# Nanobody edits against a SoFic-like C-terminal domain

The nanobody covers a mostly helical surface of a bacterial adenylyltransferase SoFic-like C-terminal domain-containing protein, where charged side chains lie beside a hydrophobic patch and a short loop. All structures and binding changes here are predictions, not measurements.

Target sequence: MYLLTDVEQTARQSIELIKDMRALMQEVKQWIRIRHPKIYSQDLLNNLFRHPYTKIDFVMIDLQVLRPTASNYLRTLVANGLLRQHKLGRSNYYINHQLVALLQNANR

Starting nanobody: QLQLVESGGGLVQAGGSMRLSCAASGTDVVFGMGWHRQAPGKQRELVAKIRGERTEYDDSVKGRFTISRDNTKNTVYLQMNSLKVEDTAVYYCAAATFRDSNPLYWGQGTQVTVSS

Computed backbone of the complex, before any changes:
Amino acid sequence: MYLLTDVEQTARQSIELIKDMRALMQEVKQWIRIRHPKIYSQDLLNNLFRHPYTKIDFVMIDLQVLRPTASNYLRTLVANGLLRQHKLGRSNYYINHQLVALLQNANR
Amino acid sequence: QLQLVESGGGLVQAGGSMRLSCAASGTDVVFGMGWHRQAPGKQRELVAKIRGERTEYDDSVKGRFTISRDNTKNTVYLQMNSLKVEDTAVYYCAAATFRDSNPLYWGQGTQVTVSS
Repeated sequence: MYLLTDVEQTARQSIELIKDMRALMQEVKQWIRIRHPKIYSQDLLNNLFRHPYTKIDFVMIDLQVLRPTASNYLRTLVANGLLRQHKLGRSNYYINHQLVALLQNANR
Repeated sequence: QLQLVESGGGLVQAGGSMRLSCAASGTDVVFGMGWHRQAPGKQRELVAKIRGERTEYDDSVKGRFTISRDNTKNTVYLQMNSLKVEDTAVYYCAAATFRDSNPLYWGQGTQVTVSS
């Protein structure tokens, strides 16, 4: 009885997280499509949400674009506050900080 | 950086309906929008919020109020049906941005008065 109740509550918490992540993806999707339609693609959206961070190389591979194009996309997203750039060593990481916040709140 | 302009308030009889609108303008990316209200002598409380397609409502308004959003106009609406005297309050539009971790931007407020 108690174990089944705990499993059910954990499943409900996981469902709420998935709904929150979907809502965040929807907000990012709509913003890019409306304000920067030339850079929008489903591959870009998927890349941004595959991990809590992305990199120029990831964007180049996932979107099949050259480095200047990938850099321009990520710079645009940083300038508008959708990503935060963080330099670690000689590499630049582009953090999806709202996704990080959702994941951190879910892992109490 | 973000400006919220509310409209649609006023006087209405109990049982009536009213629709509030709030348009967001500015350079910041809006993450989510919502409505709060403050009755005389009380603290401001959440009424409804919308983020993506996910909506949340205060228990006192469920089934009577509907929040919706037009992302092309960056506008949020609150449809209020079956209004009660206790719904009388100043209604504030609120919005969060992607850039700022937790600040809400607020509109000027619009008075909703429900008479018996």

Numbering runs sequentially along each chain, without an antibody scheme. Initially, CDR1 lies against target Leu24, Glu27 and Trp31, CDR2 follows the helix from Glu16 to Glu27, and CDR3 reaches Arg84 and Gln98. Each step edits the template, meaning the best nanobody so far.

## Step 1: G52Y and F98V

With G52Y and F98V, computed binding goes down. In the template, Gly52 hydrogen-bonds through its backbone to target Glu27, and Phe98 rests against target Leu24, Glu27, Val28 and Gln98. Tyrosine may crowd the helix, or valine may cover too little, but the variant cannot be placed reliably.

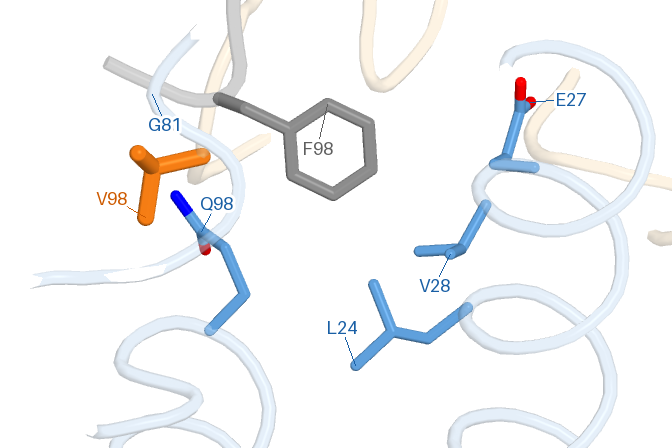
F98V overlaid on the template's pose near target Leu24, Val28 and Gln98, with the old side chain gray, the new one orange and target residues blue. Dashes in these pictures mark polar contacts in a single prediction; the text goes by what most predictions agree on, which may be fewer bonds.

## Step 2: G26D and R54Y

G26D and R54Y lower computed binding. Binder Gly26 has no stable contact, whereas Arg54 forms salt bridges with target Glu16 and Asp20. The new pose is uncertain, though losing a positive charge beside these acids is a plausible cost.

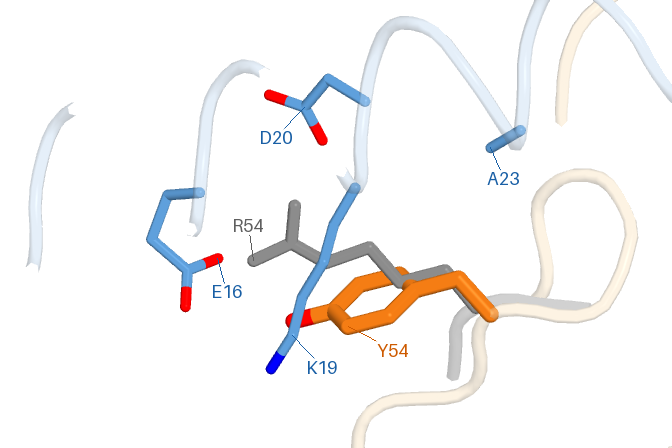
R54Y beside target Glu16, Lys19 and Asp20.

## Step 3: V29S and R51M

Computed binding goes up with V29S and R51M. Binder Val29 touches target Trp31, Asn80 and Leu82; serine stays against Trp31 and adds a hydrogen bond to it. Binder Met51 keeps arginine's contact with target Ala23 and Glu27 but loses the Asp20 salt bridge. The new bond may outweigh that loss. This variant becomes the template.

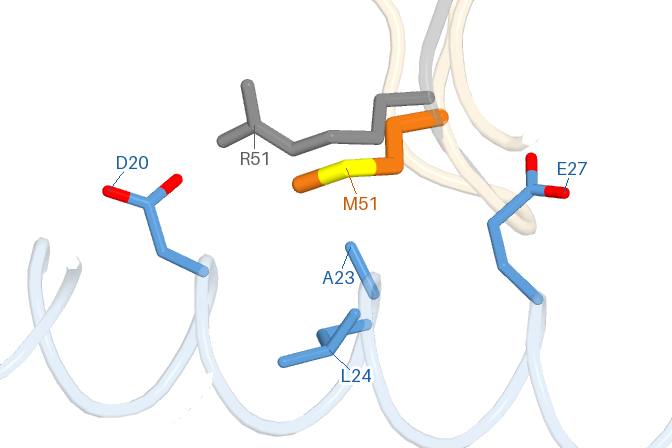
R51M beside target Asp20, Ala23 and Glu27.

## Step 4: V30P, G32Y, M51R and E53A

Together, V30P, G32Y, M51R and E53A send computed binding sharply down. Binder Val30 and Gly32 have little target contact, while Met51 and Glu53 lie against the target helix. No dependable pose emerges. Proline and tyrosine might distort CDR1, and alanine offers target Gln26 less surface than glutamate does.

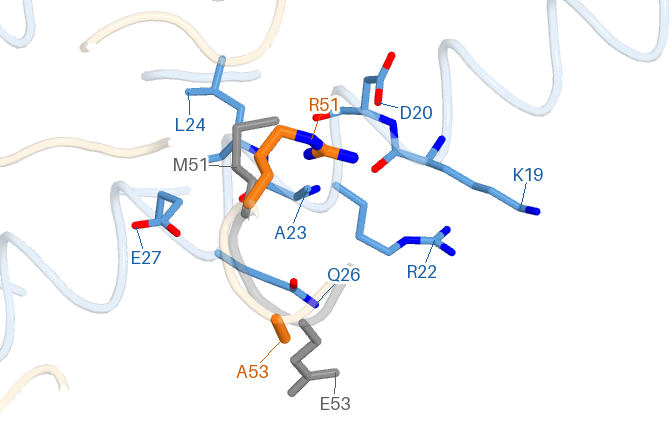
M51R and E53A overlaid on the template's pose near target Asp20, Gln26 and Glu27.

## Step 5: S29I and V30S

After S29I and V30S, computed binding falls. Isoleucine lacks the hydroxyl that lets binder Ser29 bond to target Trp31, while binder Val30 only grazes target Glu27. That suggests a cost at position 29, although the new geometry is unresolved.

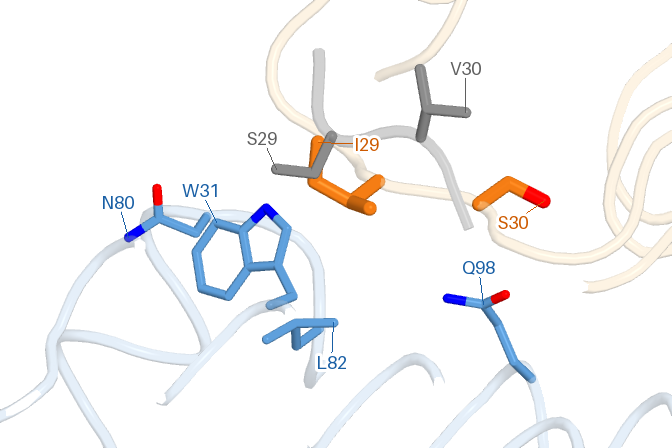
S29I and V30S near target Trp31, Asn80 and Leu82.

## Step 6: M51R and E53D

M51R and E53D raise computed binding. Binder Arg51 regains its salt bridge with target Asp20, and Asp53 trades glutamate's contacts with target Gln26 for a bridge to Arg22. Matching both charges probably helps, as may new framework contacts with target Ile34 and Arg35. Both edits carry forward.

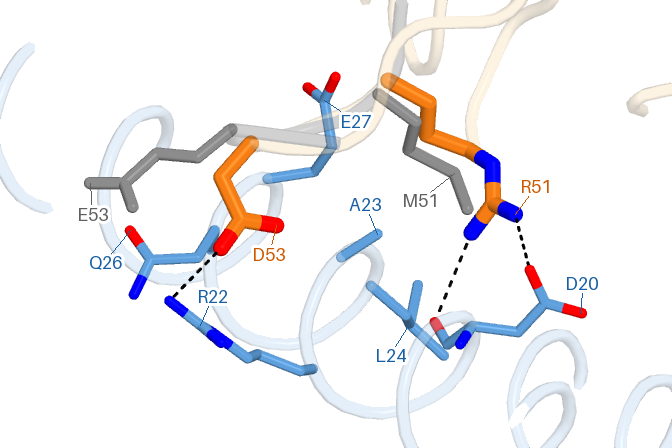
M51R and E53D near target Asp20, Arg22 and Gln26.

## Step 7: S29Y, F31R, D53T and R54K

Computed binding goes down with S29Y, F31R, D53T and R54K. Binder Arg31 gains a salt bridge to target Glu27, but Tyr29 loses serine's hydrogen bonds, Thr53 has no lasting partner, and Lys54 bridges only to target Asp20. The nanobody also shifts, breaking the salt bridges of its Arg51 and Arg69. The gains apparently cannot replace this network.

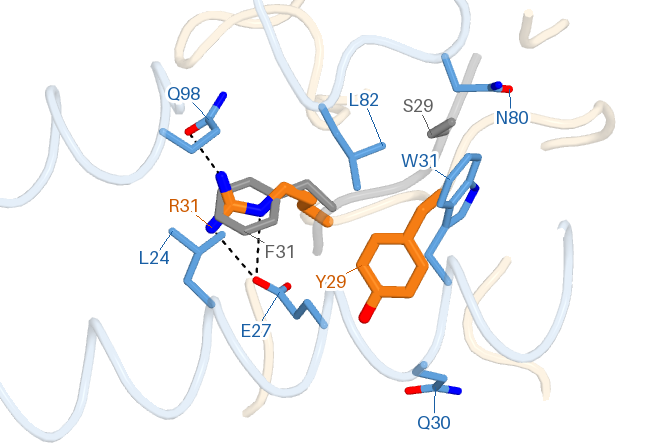
F31R and S29Y near target Glu27, Trp31 and Gln98.

## Step 8: D53E and T55I

D53E and T55I leave computed binding about level. Binder Glu53 gives up the bridge to target Arg22 for hydrogen bonds and close contact with Gln26, seemingly an even exchange. Neither threonine nor isoleucine at binder position 55 steadily meets the target. The template stays as it is.

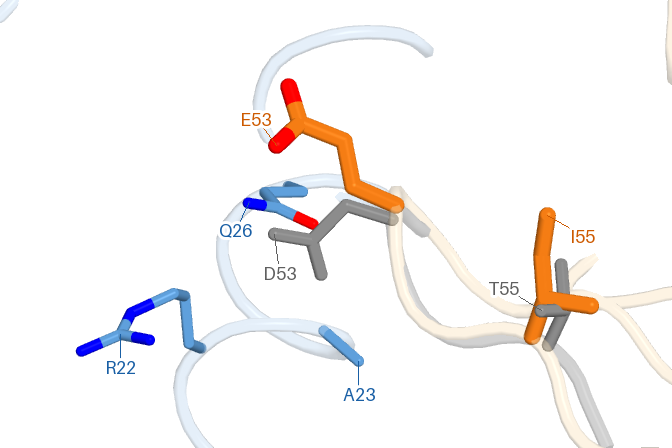
D53E and T55I with target Arg22, Ala23 and Gln26.

## Step 9: A96R and L104D

With A96R and L104D, computed binding drops steeply. Neither original residue has a stable target contact and the variant's placement is uncertain, so contacts do not explain the result.

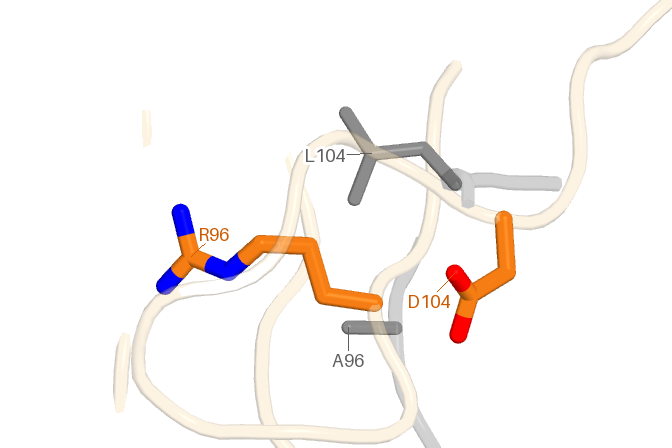
L104D and A96R overlaid on the template's pose, with no target residue near enough to draw.

## Step 10: S29T and R54H

S29T and R54H take computed binding far down. Binder Ser29 hydrogen-bonds to target Trp31 and Asn80, and threonine at least retains a hydroxyl. Histidine, shorter and mostly neutral, seems a poor substitute for arginine between target Glu16 and Asp20. Without a reliable pose, either edit could be responsible.

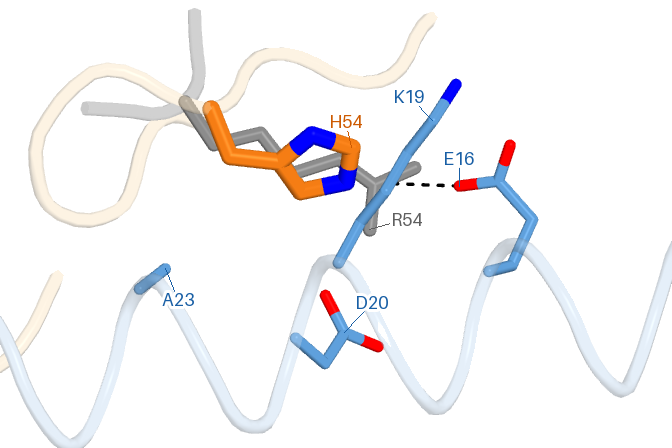
R54H beside target Glu16, Lys19 and Asp20.

## Step 11: F98H and R99M

Computed binding falls heavily with F98H and R99M. Binder Phe98 sits against target Val28, Trp31 and Leu82, a hydrophobic setting that probably suits histidine less. Methionine cannot reproduce the side-chain hydrogen bond from binder Arg99 to the backbone of target Ala79. The new contacts remain undetermined.

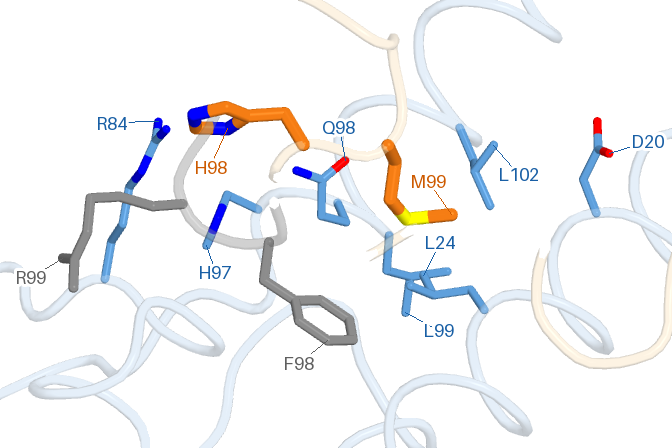
F98H and R99M overlaid on the template's pose near target Leu24, Arg84 and His97.

## Step 12: F31P and S101P

F31P and S101P bring a large drop in computed binding. Binder Phe31 covers target Leu24, Glu27 and Gln98, while Ser101 only brushes that glutamine. The prolines remove an aromatic surface and may bend both loops, though no trustworthy pose confirms this.

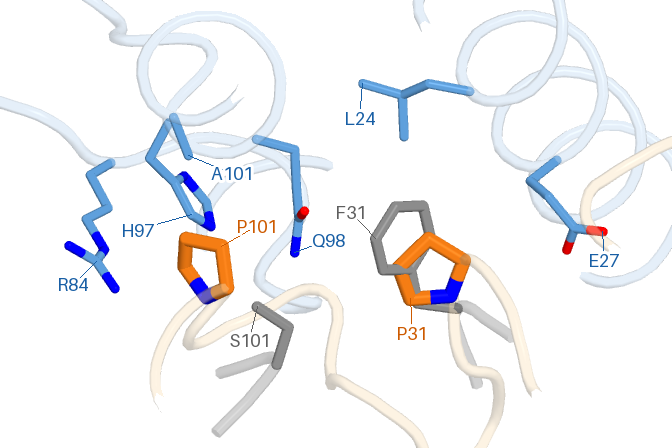
F31P and S101P near target Leu24, Glu27 and Gln98.

## Step 13: R51S, D53E, T55I and A96R

With R51S, D53E, T55I and A96R, computed binding goes up strongly. Binder Arg96 hydrogen-bonds to target Gln98, which alanine does not reach. The salt bridges to target Asp20 and Arg22 from binder positions 51 and 53 disappear, and Glu53 returns to target Gln26. In CDR1, Ser29 releases target Trp31, while the backbones of binder Asp28 and Gly32 gain bonds to target Trp31 and Glu27, respectively.

Since D53E with T55I is neutral in step 8, the gain probably involves R51S, A96R or both; a small serine may let the loops settle closer. Arg96 is tolerated here, which casts suspicion on L104D in step 9. All four edits enter the template.

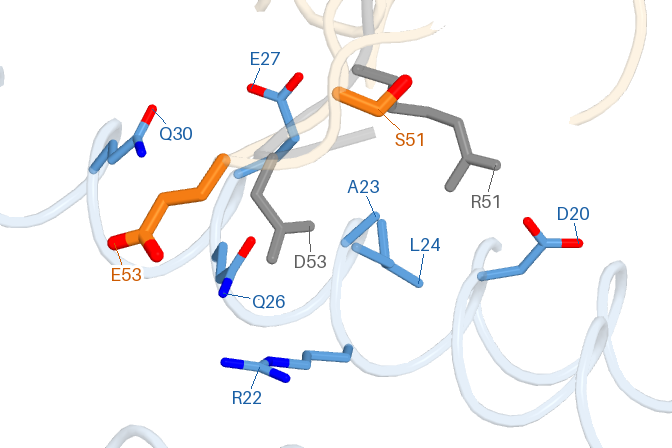
R51S and D53E near target Asp20, Arg22, Gln26 and Glu27.

## Step 14: R54P and F98Y

R54P and F98Y cut computed binding sharply. Proline cannot keep arginine's bridges to target Glu16 and Asp20, and tyrosine adds a hydroxyl to a ring lying against target Val28 and Leu82. Either could hurt, and the variant has no well-defined pose.

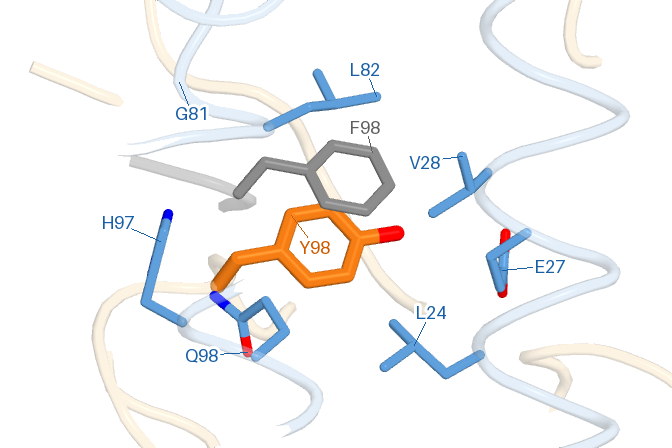
F98Y overlaid on the template's pose near target Val28, Leu82 and Gln98.

## Step 15: V30Y, I50R, R99T and S101E

Computed binding goes far down with V30Y, I50R, R99T and S101E. Binder Val30, Ile50 and Ser101 only skim the target, so larger replacements might crowd it. Threonine probably cannot reach target Ala79 as arginine does. The placement is too uncertain to separate these effects.

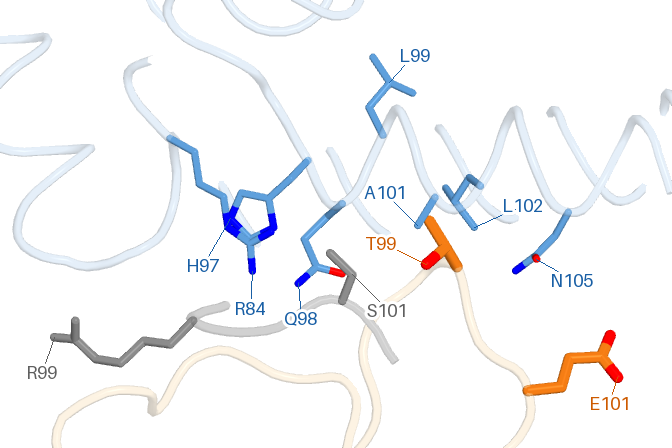
R99T and S101E overlaid on the template's pose near target Arg84, His97 and Gln98.

## Step 16: S51H and E53S

S51H and E53S greatly reduce computed binding. Binder His51 leans on target Ala23, but Ser53 loses the backbone bond and most contact with target Gln26. Framework contacts with target Gln30 and Ile34 also vanish, suggesting a poorer fit beyond the edited loop.

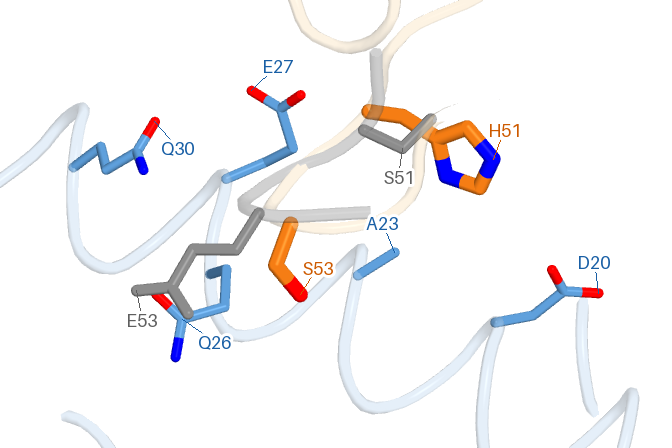
S51H and E53S near target Ala23, Gln26 and Gln30.

## Step 17: E53I and R99T

After E53I and R99T, computed binding is far lower. Branched isoleucine may disturb the fit of binder position 53 against target Gln26, and threonine lacks arginine's reach toward target Ala79 and Asn80. Both explanations are tentative, as the variant cannot be positioned with confidence.

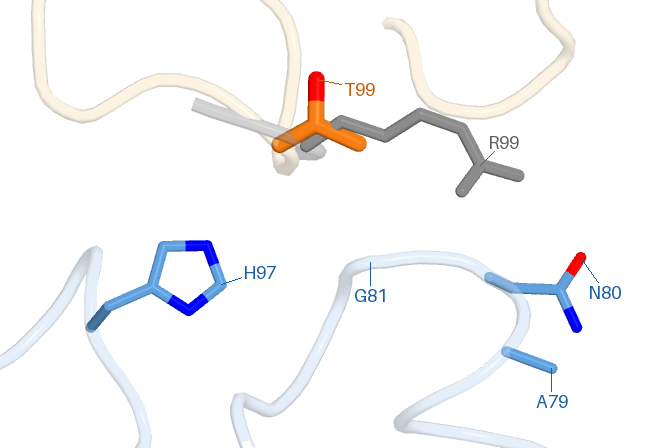
R99T near target Ala79, Asn80 and Gly81.

## The resulting nanobody and what the target favors

The best design is the template from step 13, with computed binding far above the start and a confidently predicted interface. Its net edits are V29S, R51S, T55I and A96R.

Final sequence: QLQLVESGGGLVQAGGSMRLSCAASGTDSVFGMGWHRQAPGKQRELVAKISGERIEYDDSVKGRFTISRDNTKNTVYLQMNSLKVEDTAVYYCAARTFRDSNPLYWGQGTQVTVSS

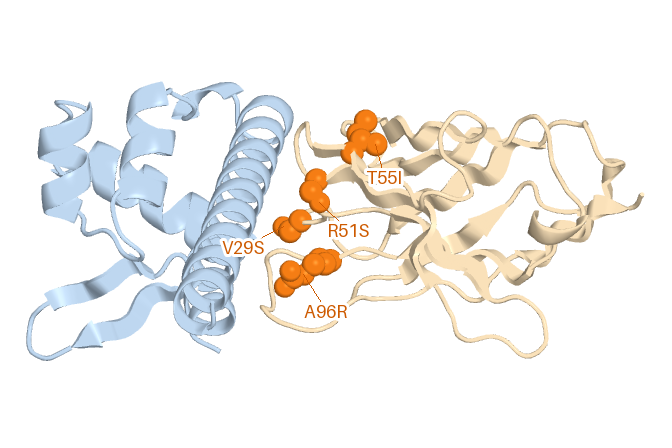
The final complex, with the target pale blue, the binder pale orange and side chains that differ from the start as orange spheres.

Because edits come in groups, preferences at single positions are inferences. The predictions favor binder arginines at 54, facing target Glu16 and Asp20, at 99, reaching target Ala79, and possibly at 96, beside target Gln98. They also favor phenylalanine at binder positions 31 and 98, serine at 29, and an acidic residue at 53. Serine suffices at 51 in this combination. Target Glu27 is central, held by the backbones of binder Gly32 and Gly52 and by framework Arg69.

The changes to avoid are those that accompany lower computed binding: bulk at these glycines, prolines in the contacting loops, smaller or more polar replacements for binder Phe98, and the loss of binder Arg54 or Arg99.